# Nanobody contacts with a 4Fe-4S ferredoxin-type protein

The target was a 4Fe-4S ferredoxin-type domain-containing protein.

Target sequence: MSESYITINDDECKGCRLCVDACPKKCIVIGSNINLIGYQYARFEQNGCNACGLCYYVCPEPGAVTVYKKDKKGSPQ

Starting nanobody, numbered sequentially like the target: QVQLQESGGGLVQAGGSLRLSCAASGRISSLNAEGWYRQAPGKERELVATINIYGRIYYADSVRGRFTIARDNAKNTVYLQMNSLNPEDTAVYYCNAIDVDFEYYRLYSYWGQGTQVTVSS

Backbone model:
């Protein structure tokens, strides 16, 4: 997929839900799995992510959220 | 706790420009990000642009290259410069600010009352 997306590092996420609340496209949910530090962690579920980065800026855990904006350099000239 | 006041909306011909302003007052030192949304009749509210406290900026693809968001920290005001307007930009524009409480993990969202932008053909 060439759409924008994010990744969430399971091992850094503590399930605080701030990213869920911040996403204007509602692309983030708390999953049913528990990470090694004992938290239900957030998962990305594509619903029109626009790479706005609000999830990254509200997340208190360094390195947990990475935002990938779709690449348009391959567009026709 | 945070009040947002928009100004600068109005009627403009296609190809024209407008500058929206959003003045923030109240407990503004804790705001994490500010931005603009818009809602056209019969459509969902959509994110237009944001700027965070570190200066990182986002634009929706529909406005990239035509709109510019900027923050004047001395005036606690965020601007949206809208150039090359077309009728599809007609909407009510809402200023938005978010405050994140990291002690209790709560996100508070504040909204202005909206300002109408109408672009005639």
């Amino acid at each position: 997929m060439s759409e924008s997306y994010i990744t969430i590092n399971d091992d850094e996420c503590k399930g605080c839900r701030l990213c869920v609340d911040a996403c204007p496209k509602k692309c983030i949910v708390i999953g049913s799995n528990i990470n090694l530090i004992g938290y239900q962690y957030a998962r990305f579920e594509q619903n029109g992510c626009n790479a706005c980065g609000l999830c990254y800026y509200v997340c208190p855990e360094p390195g947990a959220v990475t935002v990938y904006k779709k690449d348009k350099k391959g567009s026709p000239q | 706790q945070v009040q947002l006041q928009e100004s600068g909306g109005g009627l403009v011909q296609a190809g024209g420009s407008l500058r929206l302003s959003c003045a923030a007052s109240g407990r503004i030192s804790s705001l994490n990000a500010e931005g603009w949304y818009r809602q056209a009749p019969g459509k969902e509210r959509e994110l237009v642009a944001t700027i965070n406290i570190y200066g990182r900026i986002y634009y929706a693809d529909s406005v990239r290259g035509r709109f510019t968001i900027a923050r004047d920290n001395a005036k606690n005001t965020v601007y949206l410069q809208m150039n090359s307007l077309n009728p599809e930009d007609t909407a009510v524009y809402y200023c938005n600010a978010i405050d994140v409480d990291f002690e209790y993990y709560r996100l508070y969202s504040y909204w202005g009352q909206g300002t109408q932008v109408t672009v005639s053909s």

All structures and binding effects described here came from computation, not from experiment.

## CDR2 and its neighbouring loops

The first variant carried Y58H in the binder's CDR2, where tyrosine had hydrogen-bonded to target N50 and rested against N50, A51 and C52. The predicted effect was negative, and the starting design remained the reference. No reliable pose emerged; the smaller, more polar ring may have covered this patch poorly.

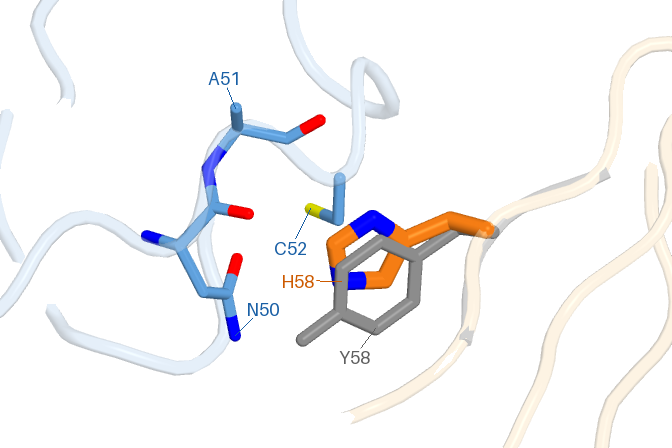
Y58H on the earlier pose beside target N50, A51 and C52, with old side chain gray, new orange and target blue. In every panel, a dashed line is a polar contact in that particular model; a bond that most other predictions lack is treated as absent in the text.

The next variant combined A33V, I53S, Y54F and F102W. Binder A33 had grazed target L54, I53 and Y54 had lacked steady contacts, and F102 had lain against target L18, V58 and P60. The calculation favored the combination, which became the reference.

V33 now packed against target L54 and Y57, while S53 hydrogen-bonded to Y57 and F54 leaned on it. Binder N32 also gained a backbone hydrogen bond and packing there, although R56 lost its packing. W102 touched target V58 and P60 and hydrogen-bonded to the V58 backbone, which phenylalanine, lacking a ring NH, could not do. Enclosing target Y57 probably helped, but no single swap could be credited.

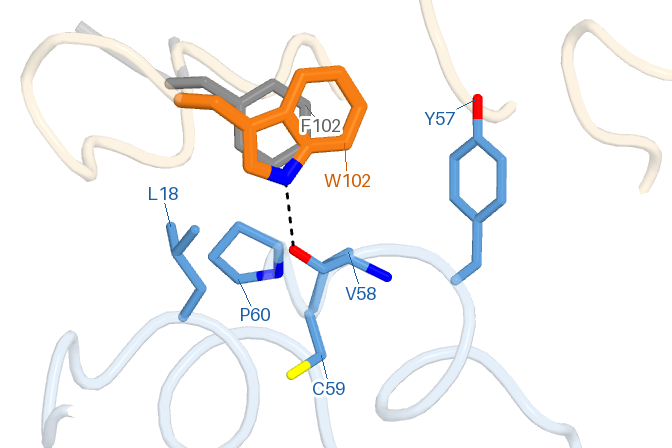
F102W near target L18, Y57, V58 and P60.

## CDR2 against target N50, A51 and C52

Y58K replaced the binder tyrosine that bonded to target N50 and covered A51 and C52. The swap was predicted to destabilize the complex and was dropped. No dependable pose was found, perhaps because a flexible, charged chain was a poor substitute for a flat ring on this uncharged patch.

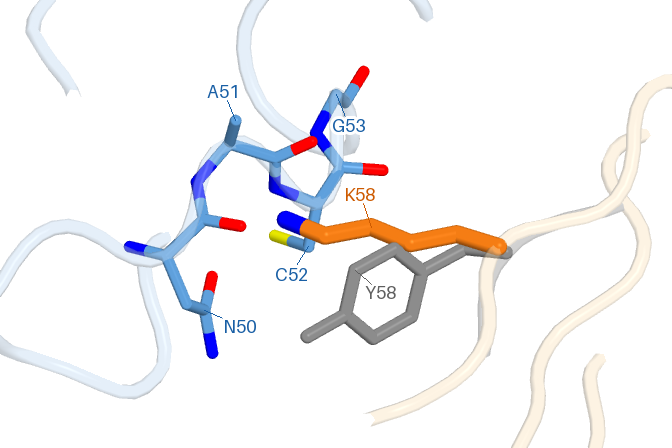
Y58K on the earlier pose beside target N50, A51 and C52.

Y58F changed that same tyrosine, together with I98L at a CDR3 position without steady target contact. The predicted effect was positive, and both swaps entered the reference. F58 packed against target N50, A51 and C52 without the hydrogen bond, suggesting that the ring mattered more than its hydroxyl. L98 remained out of contact, although an indirect contribution could not be excluded.

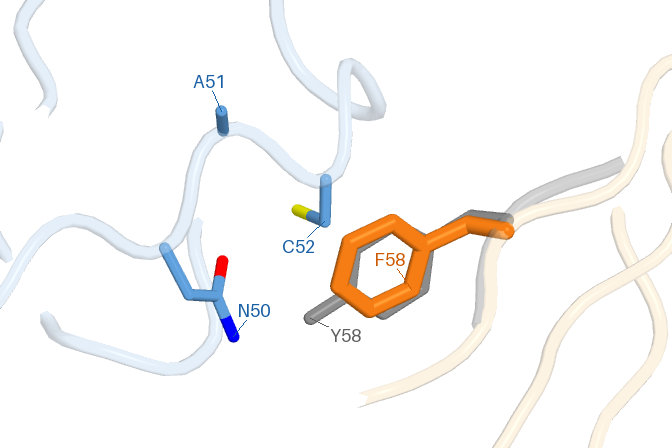
Y58F beside target N50, A51 and C52.

F58V then shortened the side chain covering those three target residues. The calculation strongly disfavored it, so F58 stayed. The variant had no convincing pose. Valine kept the hydrophobic character but probably lacked the ring's reach and breadth.

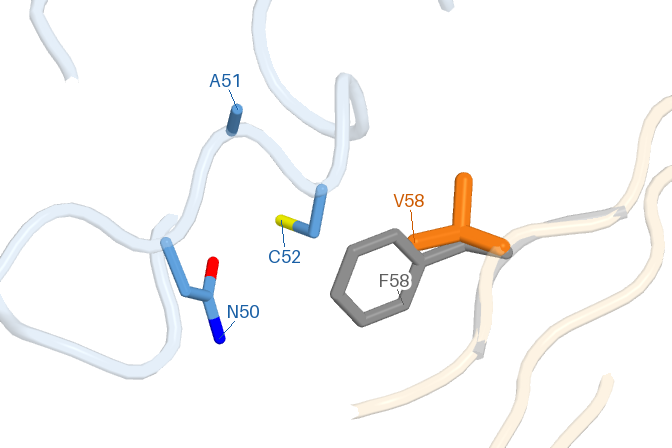
F58V on the earlier pose beside target N50, A51 and C52.

## Loop contacts around target Y57, V58 and C16

T50V, F54L, F58A and Y105F came together. Binder T50 had made no steady contact, F54 had touched target Y57, F58 had covered N50 through C52, and Y105 had met C16. A large destabilization was predicted, and the reference stood. No pose could be trusted. Removing two contacting rings was a plausible cause, leaving the separate effects of T50V and Y105F unknown.

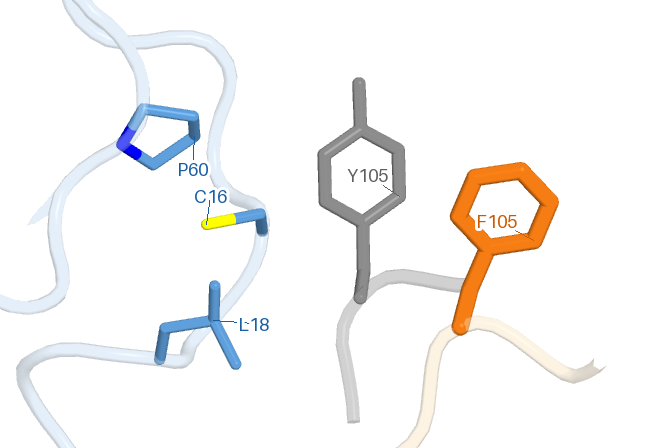
Y105F on the earlier pose near target C16, L18 and P60.

Another variant joined N52I, S53L, V100Y and L107R. Binder N52 had packed against target Y57 and S53 had hydrogen-bonded to it; V100 had touched target V58, and L107 had touched D21 and A22. The predicted effect was strongly negative, and the set was discarded. Without a credible pose, no salt bridge from R107 to target D21 could be established. Losing the serine hydroxyl and crowding the interface were both possible explanations.

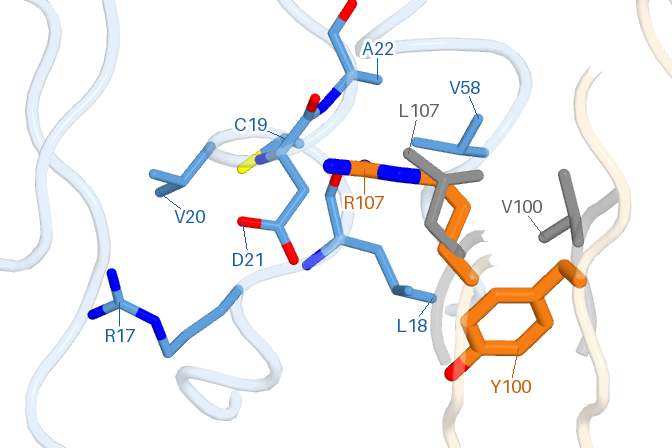
L107R and V100Y on the earlier pose near target L18, D21, A22 and V58.

S53G, R56P, L98P and Y105R followed. Binder S53 had bonded to target Y57 and Y105 had rested on C16, whereas R56 and L98 had no steady partners. This set was heavily disfavored and was not kept. The binder found no well-defined placement. Besides the loss of two contacting side chains, the prolines may have distorted the backbone.

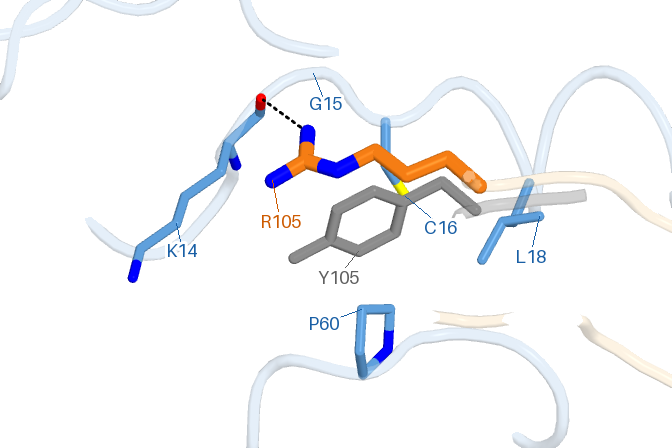
Y105R near target K14, C16, L18 and P60.

N32H, V33P, F54Y and W102F altered all three loops. Binder N32 had made a backbone hydrogen bond to target Y57, V33 had touched L54 and Y57, and F54 had touched Y57. W102 had bonded to the target V58 backbone and packed against V58, C59 and P60. The variant was predicted to destabilize the complex greatly, leaving the reference unchanged. Its pose was unresolved; losing the tryptophan NH or constraining CDR1 with proline could have contributed.

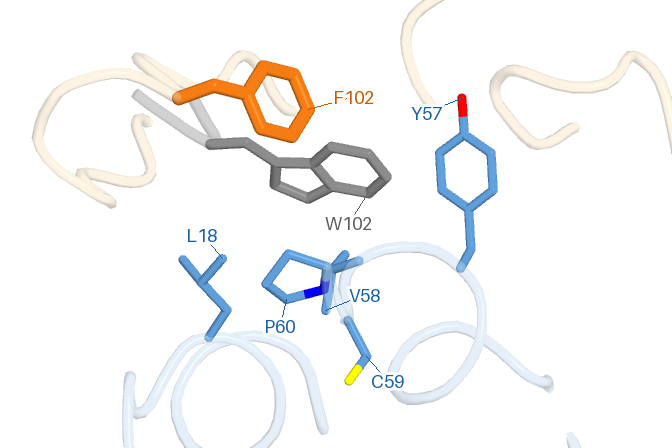
W102F on the earlier pose near target V58, C59 and P60.

## CDR3 beside target C16, L18 and V58

V100L and Y105L replaced the binder's contacts with target V58 and C16, respectively. The calculation weighed heavily against the pair, and neither was retained. No reliable pose resulted, suggesting that hydrophobicity alone was insufficient at one or both positions.

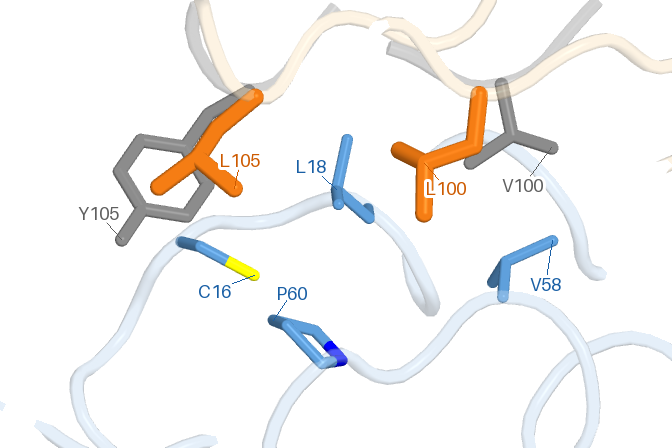
Y105L and V100L near target C16, L18, V58 and P60.

V100I and Y105I placed isoleucine at the same two contacts. The predicted effect was strongly negative, so the reference held. The placement was again uncertain, even though isoleucine preserved valine's branching near the backbone. Both pairs had enlarged position 100 and removed the ring at 105, so either change might have been responsible.

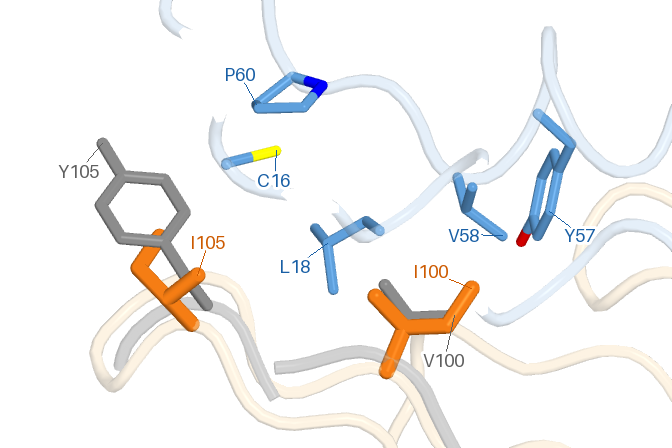
V100I and Y105I on the earlier pose near target C16, L18 and V58.

D99L removed a negative charge from a binder residue without steady target contact. It was predicted to stabilize the complex and was carried into the reference. L99 had no steady contact either, so direct interactions did not explain the gain. An effect on the shape of CDR3 was possible.

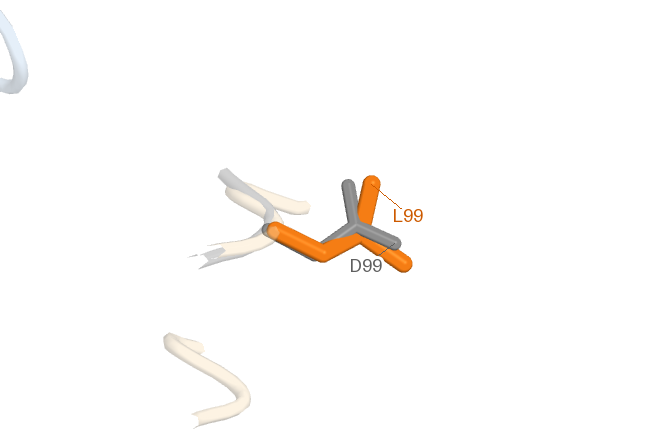
D99L, with no target residue close enough to draw.

E103R reversed the charge at another binder position lacking a steady partner. The predicted effect was essentially neutral, and E103 was kept. Arginine also stayed clear of the target, which probably explained why the charge mattered little.

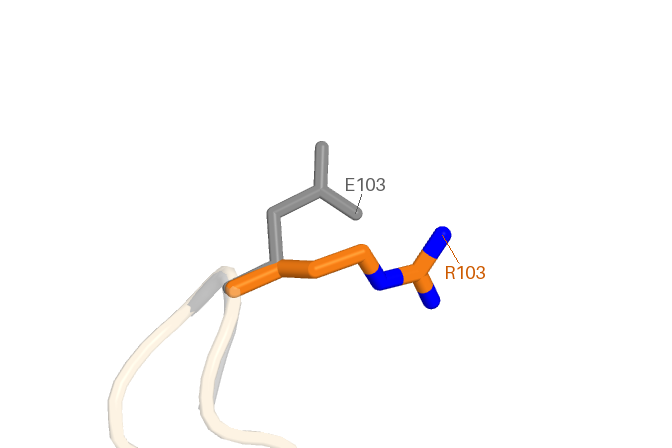
E103R, with no target residue close enough to draw.

## The three loops across the interface

N32L, R56S, V100I and Y105R were combined next. In the current reference, binder N32 packed against target Y57 and made two hydrogen bonds to it, one involving backbone. R56 touched target Q77, V100 touched L18, and Y105 touched C16 and L18. The calculation strongly disfavored this variant, and it was set aside.

L32 lay against target V58 instead of Y57, and S56 had no steady contact. I100 reached target L18 and V58, but R105 only brushed C16 and L18. The unchanged W102 lost both its packing and its hydrogen bond at target V58. The new hydrophobic contacts apparently could not make up for these losses.

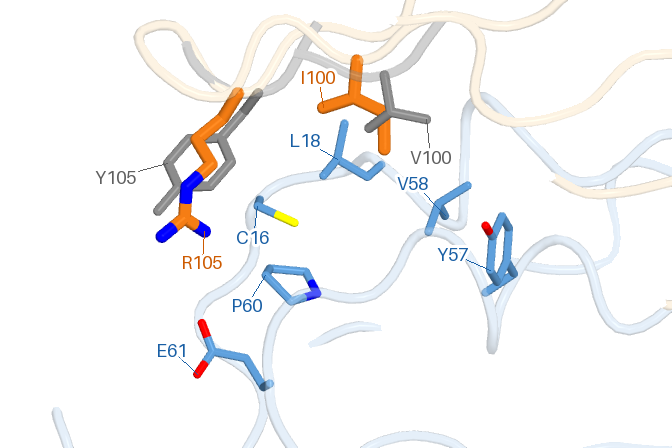
V100I and Y105R near target C16, L18, Y57 and V58.

F54D, R56Y, F58L and Y105W changed the binder's contacts with target Y57, Q77, N50 through C52, and C16 and L18, respectively. The complex was predicted to be much less stable, and the reference was retained. No trustworthy pose was obtained. Placing a charge beside target Y57 and removing the ring at binder position 58 were plausible, but unseparated, causes.

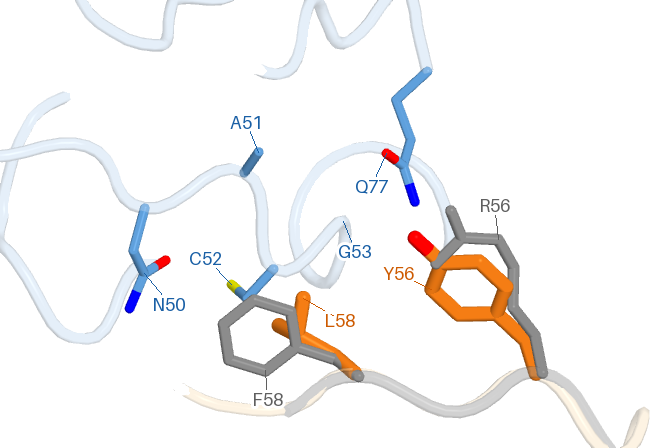
F58L and R56Y on the earlier pose near target N50, A51, C52 and Q77.

V33I, E34T, F58Y and W102F formed another variant. Binder V33 had touched target L54 and Y57, E34 had no steady contact, and F58 had covered N50 through C52. W102 had packed against target Y57, V58 and P60 and bonded to the V58 backbone. The predicted effect was strongly negative, and the swaps were dropped.

The binder adopted a different pose: I33 met target L18 and D21, Y58 met G15 and C16, and F102 met C23 and P24, while T34 had no steady partner. These modest chemical changes together appeared to have undone the fit around target Y57.

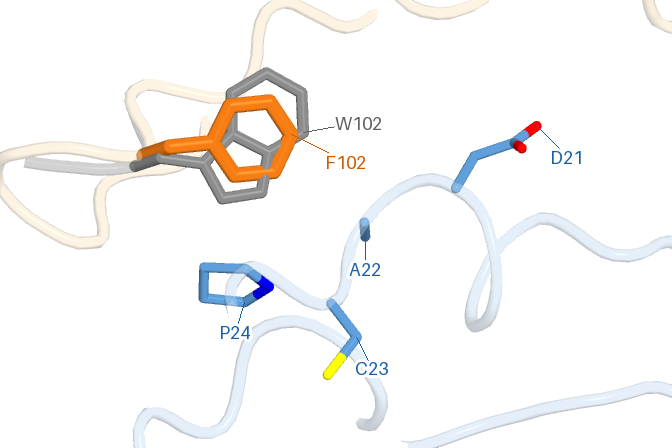
W102F near target D21, A22, C23 and P24, with the old binder laid onto the new pose.

## What the target wants from a binder

The best design carried A33V, I53S, Y54F, Y58F, I98L, D99L and F102W. The calculation strongly favored it over the start, with moderate confidence in its interface.

Final sequence: QVQLQESGGGLVQAGGSLRLSCAASGRISSLNVEGWYRQAPGKERELVATINSFGRIFYADSVRGRFTIARDNAKNTVYLQMNSLNPEDTAVYYCNALLVDWEYYRLYSYWGQGTQVTVSS

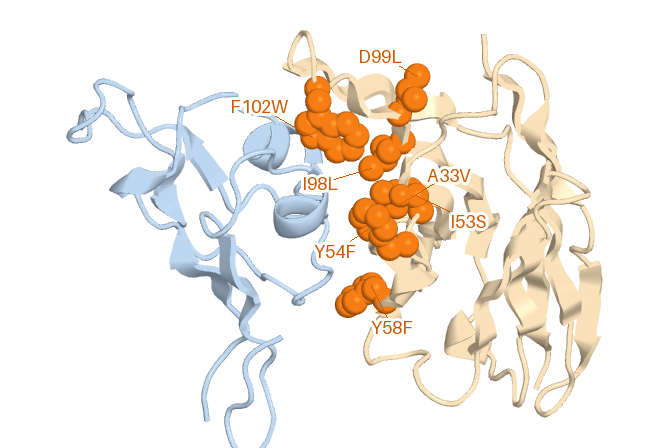
The final complex, with target pale blue, binder pale orange and side chains differing from the start as orange spheres.

The predictions favored surrounding target Y57 with small polar side chains at binder positions 32, 52 and 53 and hydrophobic ones at 33 and 54. Binder W102 added a broad ring there and a hydrogen bond to the target V58 backbone. Phenylalanine suited binder position 58, against target N50, A51 and C52, with framework L47 also touching C52.

In CDR3, the favored design kept compact V100 against target L18, aromatic Y105 against C16 and L18, and aliphatic L107 against D21 and A22. It also preferred leucine to aspartate at binder position 99, without a direct contact. Framework D61 formed a salt bridge with target K70, while binder R64 remained near the like-charged target K69, an untested pairing.

The predictions argued most directly against histidine, lysine or valine at binder position 58. They also disfavored combinations that introduced loop prolines, reverted W102, or replaced V100 and Y105, although those swaps were never tested alone.